# Design review: a minibinder for a ClpX-type zinc-binding domain

The target is a ClpX-type ZB domain-containing protein from Bdellovibrionota.

Target sequence: MRTDLNELKNFLEYDFNKKMEFNPQYYKKAFARDLGISATALNEFLAGKRELSYKNINTVFRYINSRVHCSWCDRHKDNTKFLIQGPRNQYICNICVDKCNEIVRDYCR

Starting binder, 68 residues: GRSSISEILEFIQYLIELMQYSDREDLLKFIYINDGDDDDDRTRRVRRVLRKIIRIIRKWRRIKRRRS

Computed backbone of the complex, before any changes:
């Protein structure tokens, strides 16, 4: 359970930092709004001062699940063998990687 | 789907940028692997994925040199 919470915190910090990389004016209150929870709840959770409520946990998981899908084919992470998060907050899955390999192979033939 | 030459170049460009990502340790943190879910094998599976991408990029660069 504690490991799961640390992974959640790491994902949220990573996602916030990537958004701030694109827009340096992006801030925690905007991120809380995008997540669908209060800024106080987000800040205290990330600081380790309190746990998220069951409602807030569900809201955050809906956000995470809605954002974690292949940017090329729209497959959700659960419908892929692997999904790689890369530059510009984009994801590429195993099926699209295999498709790229096929395209390159066809150029050889 | 997205099968035009423009989309092919976009895929390959994204793979090249992915491999130039400044910290590969960060990539290891955010690779989701659903097949076989065994923490003991994660590093090996990630390396296999990265090798696959590297092979694709090398093959494309070879083709590009021969045709340009």
């Amino acid at each position: 359970m504690r490991t799961d919470l640390n992974e959640l915190k790491n994902f949220l910090e990573y996602d916030f930092n990537k958004k701030m990389e694109f827009n340096p004016q992006y801030y925690k209150k905007a991120f809380a709004r995008d997540l669908g929870i209060s800024a106080t709840a987000l800040n205290e959770f990330l600081a380790g001062k309190r746990e998220l409520s069951y409602k807030n946990i569900n809201t955050v998981f809906r956000y995470i699940n809605s954002r974690v899908h292949c940017s090329w084919c729209d497959r959700h992470k659960d419908n892929t063998k692997f999904l790689i998060q890369g530059p510009r907050n984009q994801y590429i899955c195993n099926i699209c990687v295999d498709k790229c390999n096929e395209i390159v192979r066809d150029y050889c033939r | 789907g997205r099968s035009s030459i423009s989309e092919i170049l976009e895929f390959i460009q994204y793979l090249i940028e992915l491999m130039q990502y400044s910290d590969r340790e960060d990539l290891l943190k955010f690779i989701y692997i659903n097949d076989g879910d065994d923490d003991d094998d994660r590093t090996r599976r990630v390396r296999r994925v990265l090798r696959k991408i590297i092979r694709i990029i090398r093959k494309w660069r070879r083709i590009k040199r021969r045709r340009s």

The site spans the target's Trp72, the strands and loop from Phe82 to Ile92, and the helix from Val97 to Cys108. The binder meets it mainly with helix 1, helix 3 and a short strand. All structures here are models, and every verdict on binding is computed from them rather than measured.

Each step is compared with the working design, the best so far. Swapped positions always belong to the binder.

## 1. L18V+I56W

Modelled with the target, L18V+I56W is seemingly a far weaker binder. Leu18 in helix 1 rests on target Pro87, and Ile56 in helix 3 on target Asn101. Valine shortens one contact and tryptophan may crowd the other, but no reliable pose emerges to check. The starting design stays.

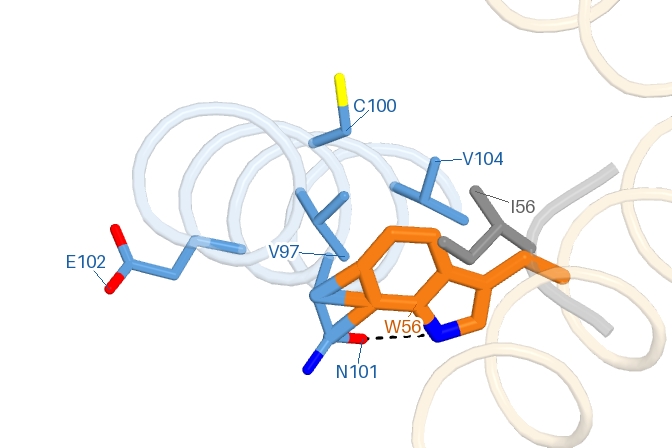
I56W near target Val97, Asn101 and Val104, with the old side chain gray, the new one orange and target residues blue. These views use one predicted model apiece and draw its polar contacts as dashes; the text follows the consensus of the predictions, so the two can differ.

## 2. Y14F+F30R

Against the target, Y14F+F30R is predicted to perform better. In helix 1, Phe14 gives up tyrosine's hydrogen bonds to the target backbone at Gly86 and Gln90, keeps its packing there and on Pro87, and adds Trp72 and Ile92. These nonpolar neighbours plausibly suit a plain ring.

In helix 2, Phe30 hardly meets the target, whereas Arg30 packs on target Gln85, bonds with it backbone to backbone and forms a salt bridge with target Glu7. Binder Ile5 also gains target Tyr107. Both swaps enter the working design, and either could be responsible.

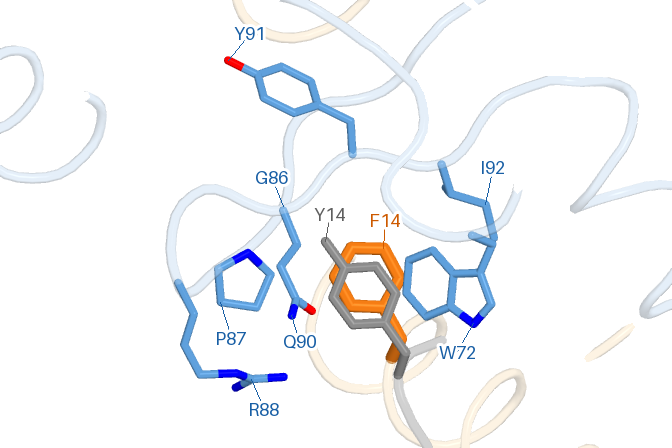
Y14F among target Trp72, Gly86, Pro87, Gln90 and Ile92.

## 3. R30W+D35G

R30W+D35G looks like a large step backward in the prediction, and is dropped. No dependable complex forms. Tryptophan cannot reproduce Arg30's salt bridge to target Glu7. Asp35 only grazes target Lys81, but glycine could loosen its loop.

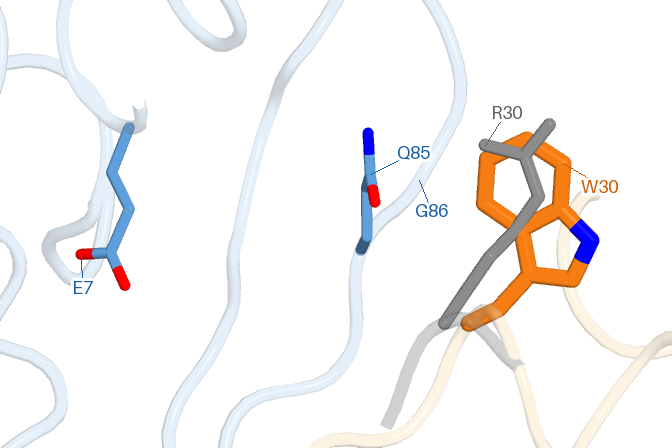
R30W beside target Glu7, Gln85 and Gly86.

## 4. I33Q+N34Y

Predicted binding is badly impaired for I33Q+N34Y. Strand position 33 only brushes target Lys81 and Phe82 with either side chain. In the following loop, Asn34 hydrogen-bonds to the target backbone at Lys77 and Thr80 and pairs its own backbone with Lys81; Tyr34 loses all of this. A frayed strand end is a plausible cause, and neither swap is kept.

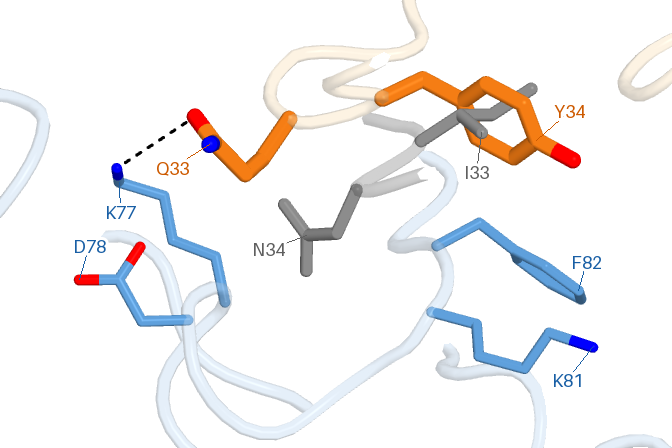
I33Q+N34Y near target Lys77, Asp78, Lys81 and Phe82, with the old binder laid onto the new pose.

## 5. Y32L+K59L

The modelled Y32L+K59L variant appears to bind much more weakly and is set aside. On the strand, Leu32 preserves the backbone bond to target Leu83 but loses tyrosine's packing on Val68 and Leu83. In helix 3, Leu59 keeps target Val104 and trades lysine's hydrogen bond to Asn101 for packing on Arg105 and Cys108. That gain apparently cannot cover the losses.

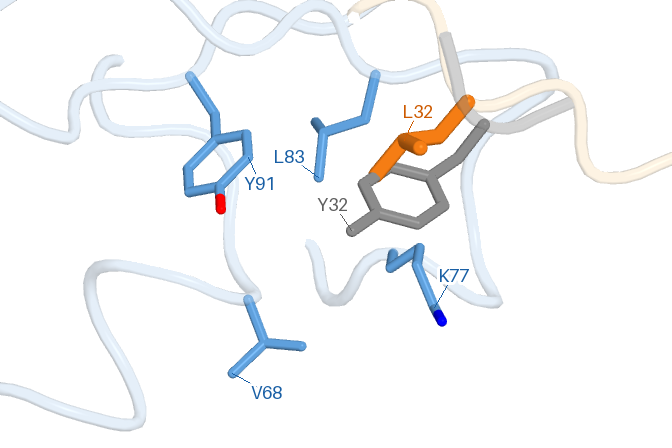
Y32L beside target Val68, Leu83 and Tyr91.

## 6. F14D+I33T

F14D+I33T is expected to perform far below the working design, which stands. The model cannot place it with confidence. Aspartate replaces the ring lying against target Trp72, Pro87 and Ile92, and burying a charge there would be costly. Thr33 alters a marginal contact, though its effect cannot be separated.

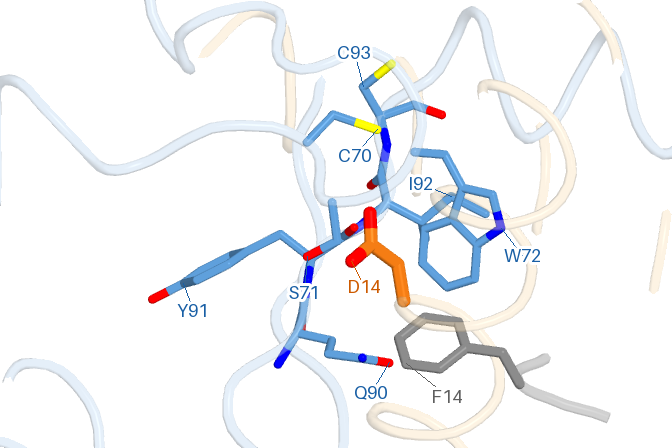
F14D near target Trp72, Gln90 and Ile92, with the variant laid onto the earlier design's pose.

## 7. I5T+V49S

On the computed evidence, I5T+V49S is a major setback. Ile5 in helix 1 packs on target Tyr107, and Val49 in helix 3 on target Phe82. Smaller, polar replacements probably cover these rings poorly, although there is no trustworthy pose to inspect. Both are discarded.

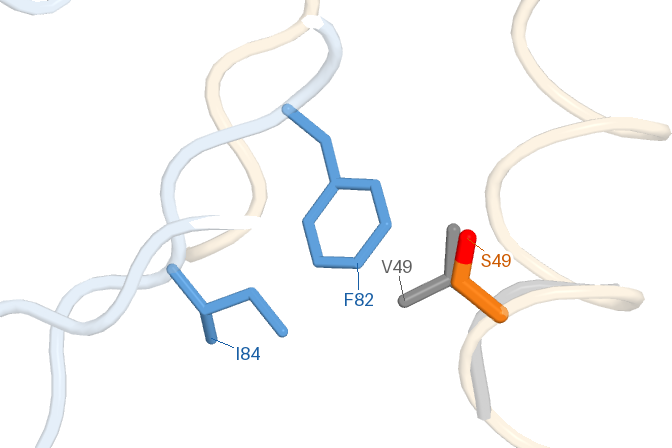
V49S near target Phe82 and Ile84, with the variant laid onto the earlier design's pose.

## 8. K59Y+R66I

Binding is predicted to suffer with K59Y+R66I. Like leucine earlier, Tyr59 packs on target Val104, Arg105 and Cys108 without bonding to Asn101. Further along helix 3, Ile66 loses arginine's faint touch on target Cys108. Extra packing at 59 again seems insufficient, so the working design holds.

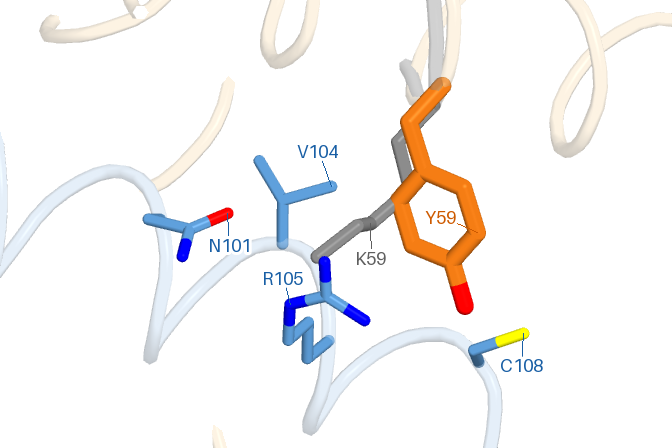
K59Y against target Asn101, Val104, Arg105 and Cys108.

## 9. F11T+L18E

In the model, F11T+L18E seems a far poorer binder, with no convincing pose. Phe11 in helix 1 covers target Trp72, Ile92, Cys100 and Ile103, while Leu18 now rests on target Ile84. A hydroxyl and a charge are likely poor matches for these nonpolar surfaces. Neither carries forward.

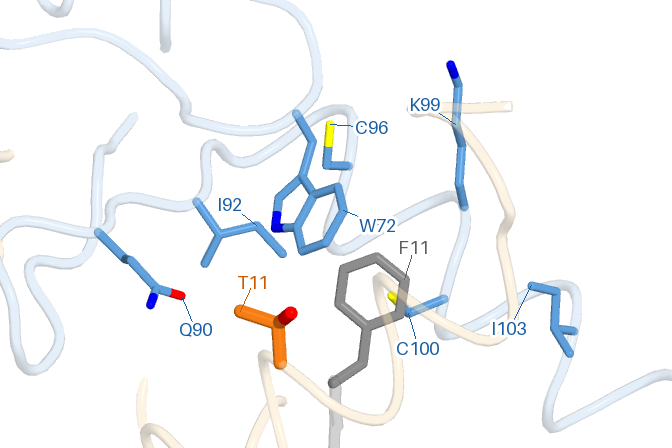
F11T among target Trp72, Ile92, Cys100 and Ile103.

## 10. E17S+K52L

Against the target, E17S+K52L is predicted to fare worse and is not adopted. In helix 1, Ser17 loses glutamate's salt bridge to target Arg88 and merely skims Pro87. In helix 3, Leu52 retains packing on target Val97 but gives up lysine's salt bridge to Asp98. Either lost charge pair could matter.

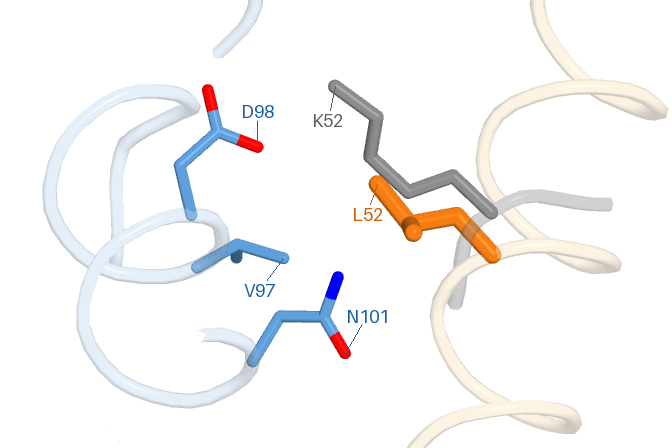
K52L beside target Val97, Asp98 and Asn101.

## 11. S22F+I33L

S22F+I33L looks like an improvement in the prediction and joins the working design. Loop residue Ser22 makes no lasting contact, whereas Phe22 lies on target Gly86 and Pro87, whose exposed backbone and ring suit an aromatic face. Leu33 stays marginal, and binder Phe11 picks up target Cys96. The new ring is the likelier contributor, though it is not tested alone.

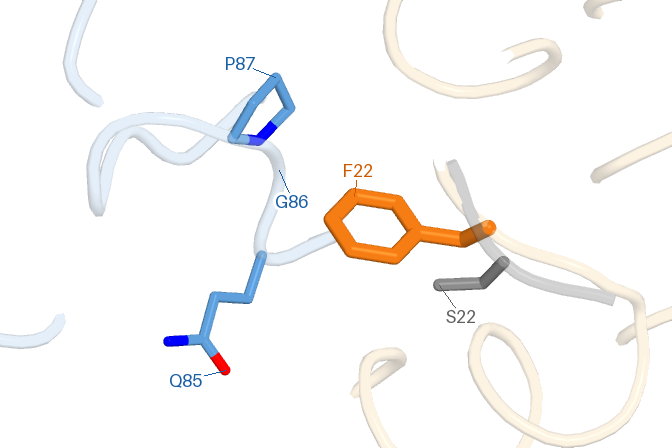
S22F next to target Gln85, Gly86 and Pro87.

## 12. R30L+L33Q

Computed binding falls sharply with R30L+L33Q, and no credible pose remains. Arg30 by now grips target Gln85 through packing, backbone pairing and a further hydrogen bond to its backbone. Leucine's side chain cannot donate such a bond. Gln33 also features in the loss at step 4, so blame is uncertain. The pair is dropped.

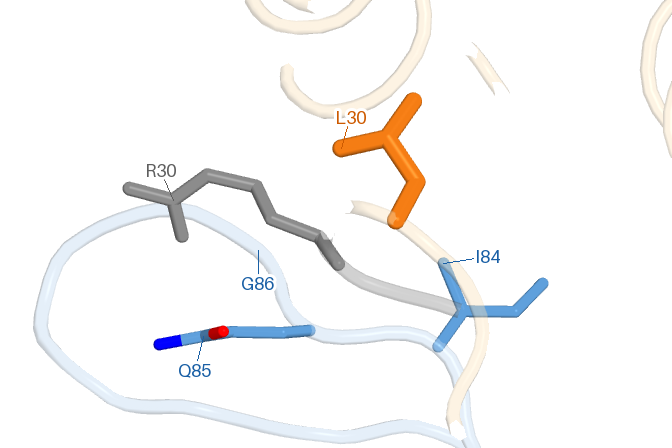
R30L near target Ile84, Gln85 and Gly86.

## 13. R2N+F14Y

Modelled in complex, R2N+F14Y is seemingly a much weaker binder and is passed over. Loop position 2 has no steady contact either way. Tyr14 keeps phenylalanine's packing and regains hydrogen bonds to the target backbone at Gly86 and Gln90, while binder Trp60 loses target Tyr107. The contacts do not explain so large a drop, but together with step 2 the result hints that the hydroxyl is unhelpful.

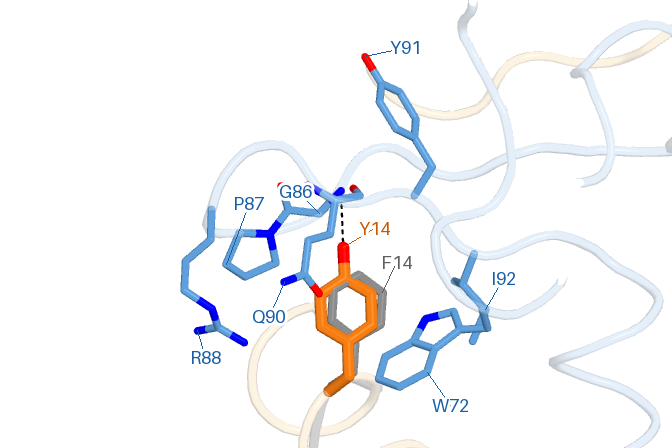
F14Y among target Trp72, Gly86, Gln90 and Ile92.

## 14. F11P+K52L

F11P+K52L is predicted to outperform the working design and replaces it. Pro11 keeps target Trp72 and Cys100 but releases Ile92 and Cys96. Leu52 stays on target Val97, exchanging the Asp98 salt bridge for packing on Asn101. Binder Ile8, Leu15 and Ile56 gain target Cys100, Ile92 and Val97 respectively, while binder Trp60 and Arg67 lose their contacts with target Tyr107.

Proline usually strains a helix, but here the smaller residue may let its neighbours settle closer. Since K52L also appears in the loss at step 10, its effect seems to depend on the surrounding swaps.

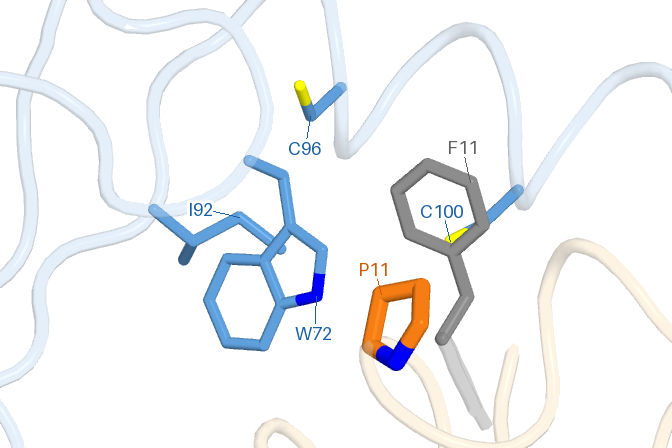
F11P beside target Trp72, Ile92, Cys96 and Cys100.

## 15. P11M+N34K

In the prediction, P11M+N34K looks like a wash, so the working design stays. Met11 recovers target Ile92 and Cys96. Lys34 loses the hydrogen bonds to target Lys77 and Thr80 but packs on Thr80 and Lys81 and, unlike Tyr34, retains backbone pairing with Lys81.

Binder Glu7 gains target Trp72, and binder Ile5 leaves target Tyr107. Binder Tyr32 trades packing on target Leu83 and Tyr91 for a hydrogen bond to Asp78. Gains and losses may simply cancel.

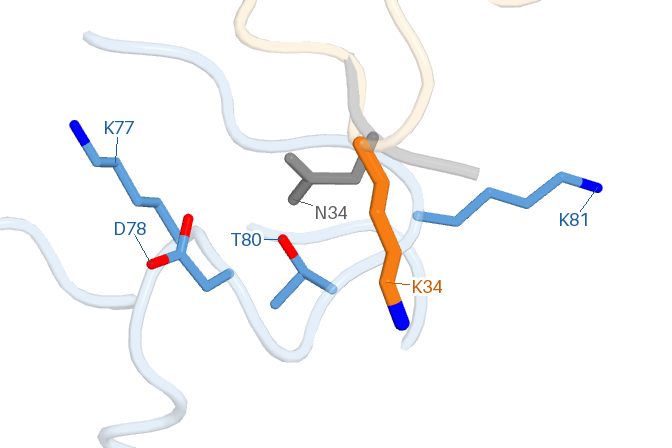
N34K near target Lys77, Asp78, Thr80 and Lys81.

## 16. E17R+L18V

Predicted binding is severely impaired by E17R+L18V, and both swaps are left behind. Arg17 puts a like charge in place of the salt bridge to target Arg88, and Val18 no longer reaches target Ile84. Binder Phe14 and Tyr21 also lose target Pro87, and Leu15 loses target Ile92, suggesting that this stretch of helix 1 is dislodged.

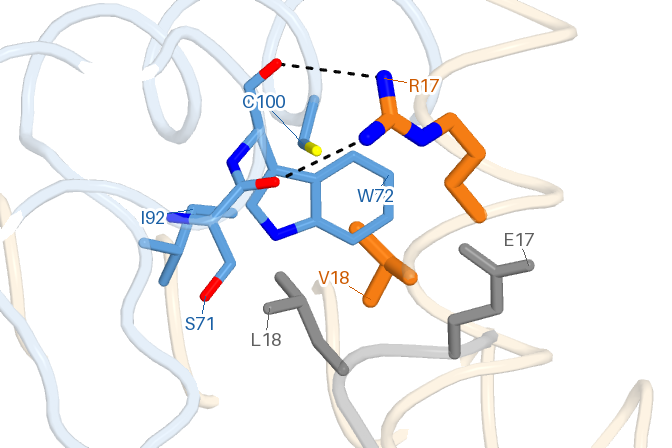
E17R+L18V with target Ser71, Trp72, Ile92 and Cys100, the old binder laid onto the new pose.

## 17. I5P+R30K

The modelled I5P+R30K variant seems a weaker binder and is not retained. Pro5 loses target Tyr107, although binder Trp60 regains it. Lys30 keeps packing and backbone pairing with target Gln85 but lacks arginine's additional hydrogen bond, so charge alone may not suffice. Binder Ile8 also loses target Cys100, and Phe14 and Tyr32 lose target Tyr91.

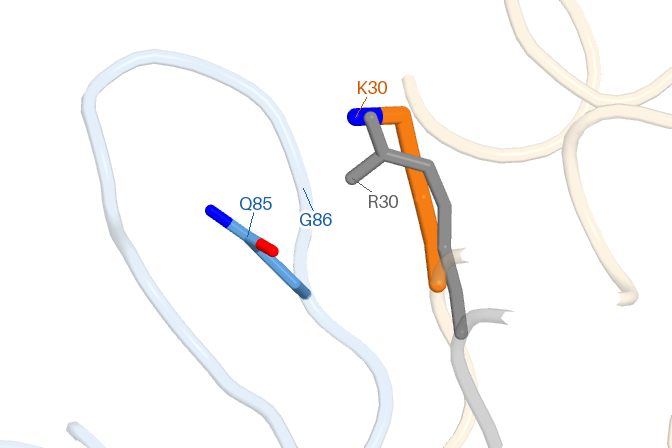
R30K beside target Gln85 and Gly86.

## 18. R30L+I53L

Against the target, R30L+I53L is expected to do far worse, and the working design is unchanged. Again Leu30 comes with no reliable pose. Its partner swap is conservative, at a helix 3 position that only grazes target Ile84. Losing arginine's hold on target Gln85 is therefore the likelier cause.

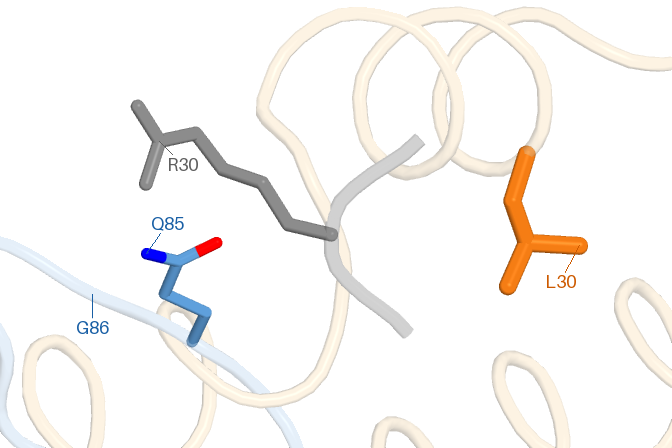
R30L near target Gln85 and Gly86, with the variant laid onto the earlier design's pose.

## 19. L15P+Y32R

L15P+Y32R looks like a large step backward in the model, which finds no settled pose. Proline may kink helix 1 where Leu15 packs on target Ile92. Arginine brings charge to where Tyr32 covers target Val68, Leu83 and Tyr91. Either could be disruptive, and neither is kept.

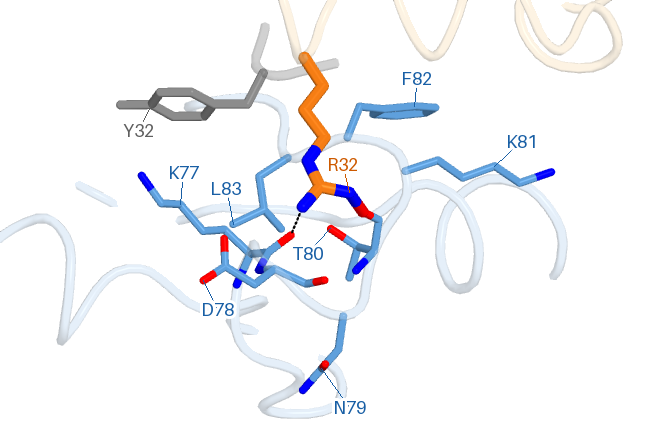
Y32R near target Lys77, Phe82 and Leu83, with the variant laid onto the earlier design's pose.

## What this target wants

The best design overall comes from step 14 and carries F11P+Y14F+S22F+F30R+I33L+K52L. It is predicted to bind far better than the start, with a confidently modelled interface.

Final sequence: GRSSISEILEPIQFLIELMQYFDREDLLKRIYLNDGDDDDDRTRRVRRVLRLIIRIIRKWRRIKRRRS

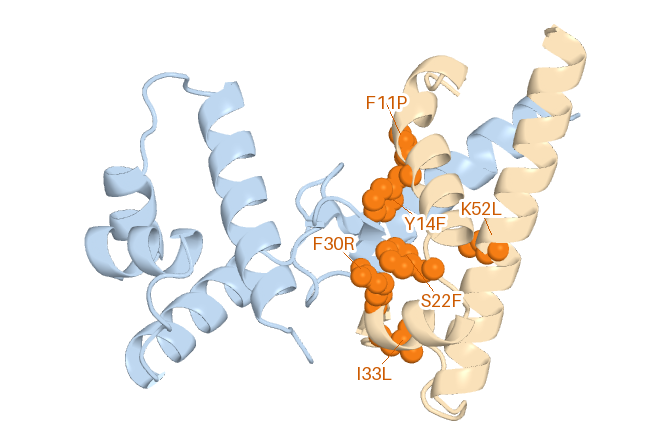
The whole final complex, with the target pale blue, the binder pale orange and side chains that differ from the start as orange spheres.

Because swaps come in pairs, preferences at single positions are inferences. The predictions favor a nonpolar face on binder helix 1: Phe14 against target Trp72 and the Gly86 to Ile92 segment, Leu15 on Ile92, Leu18 on Ile84 and Ile5 on Tyr107. Position 11 accommodates proline, methionine or phenylalanine against target Trp72 and Cys100. Binder Phe22 extends the cover over target Pro87.

They also favor specific polar anchors, with binder Glu17 opposite target Arg88 and Arg30 on target Gln85. The strand does best with Tyr32 on target Leu83, a nonpolar residue at 33, and position 34 backbone-paired with target Lys81. On helix 3, nonpolar residues at 49, 52, 56, 60 and 63 cover target Phe82 and the Val97 to Cys108 helix, with lysine preferred at 59.

The predictions argue against charged or small polar residues on the nonpolar contacts, a hydroxyl on the ring at 14, shortening Leu18, and replacing Glu17 or Arg30. Added contacts alone do not ensure better predicted binding.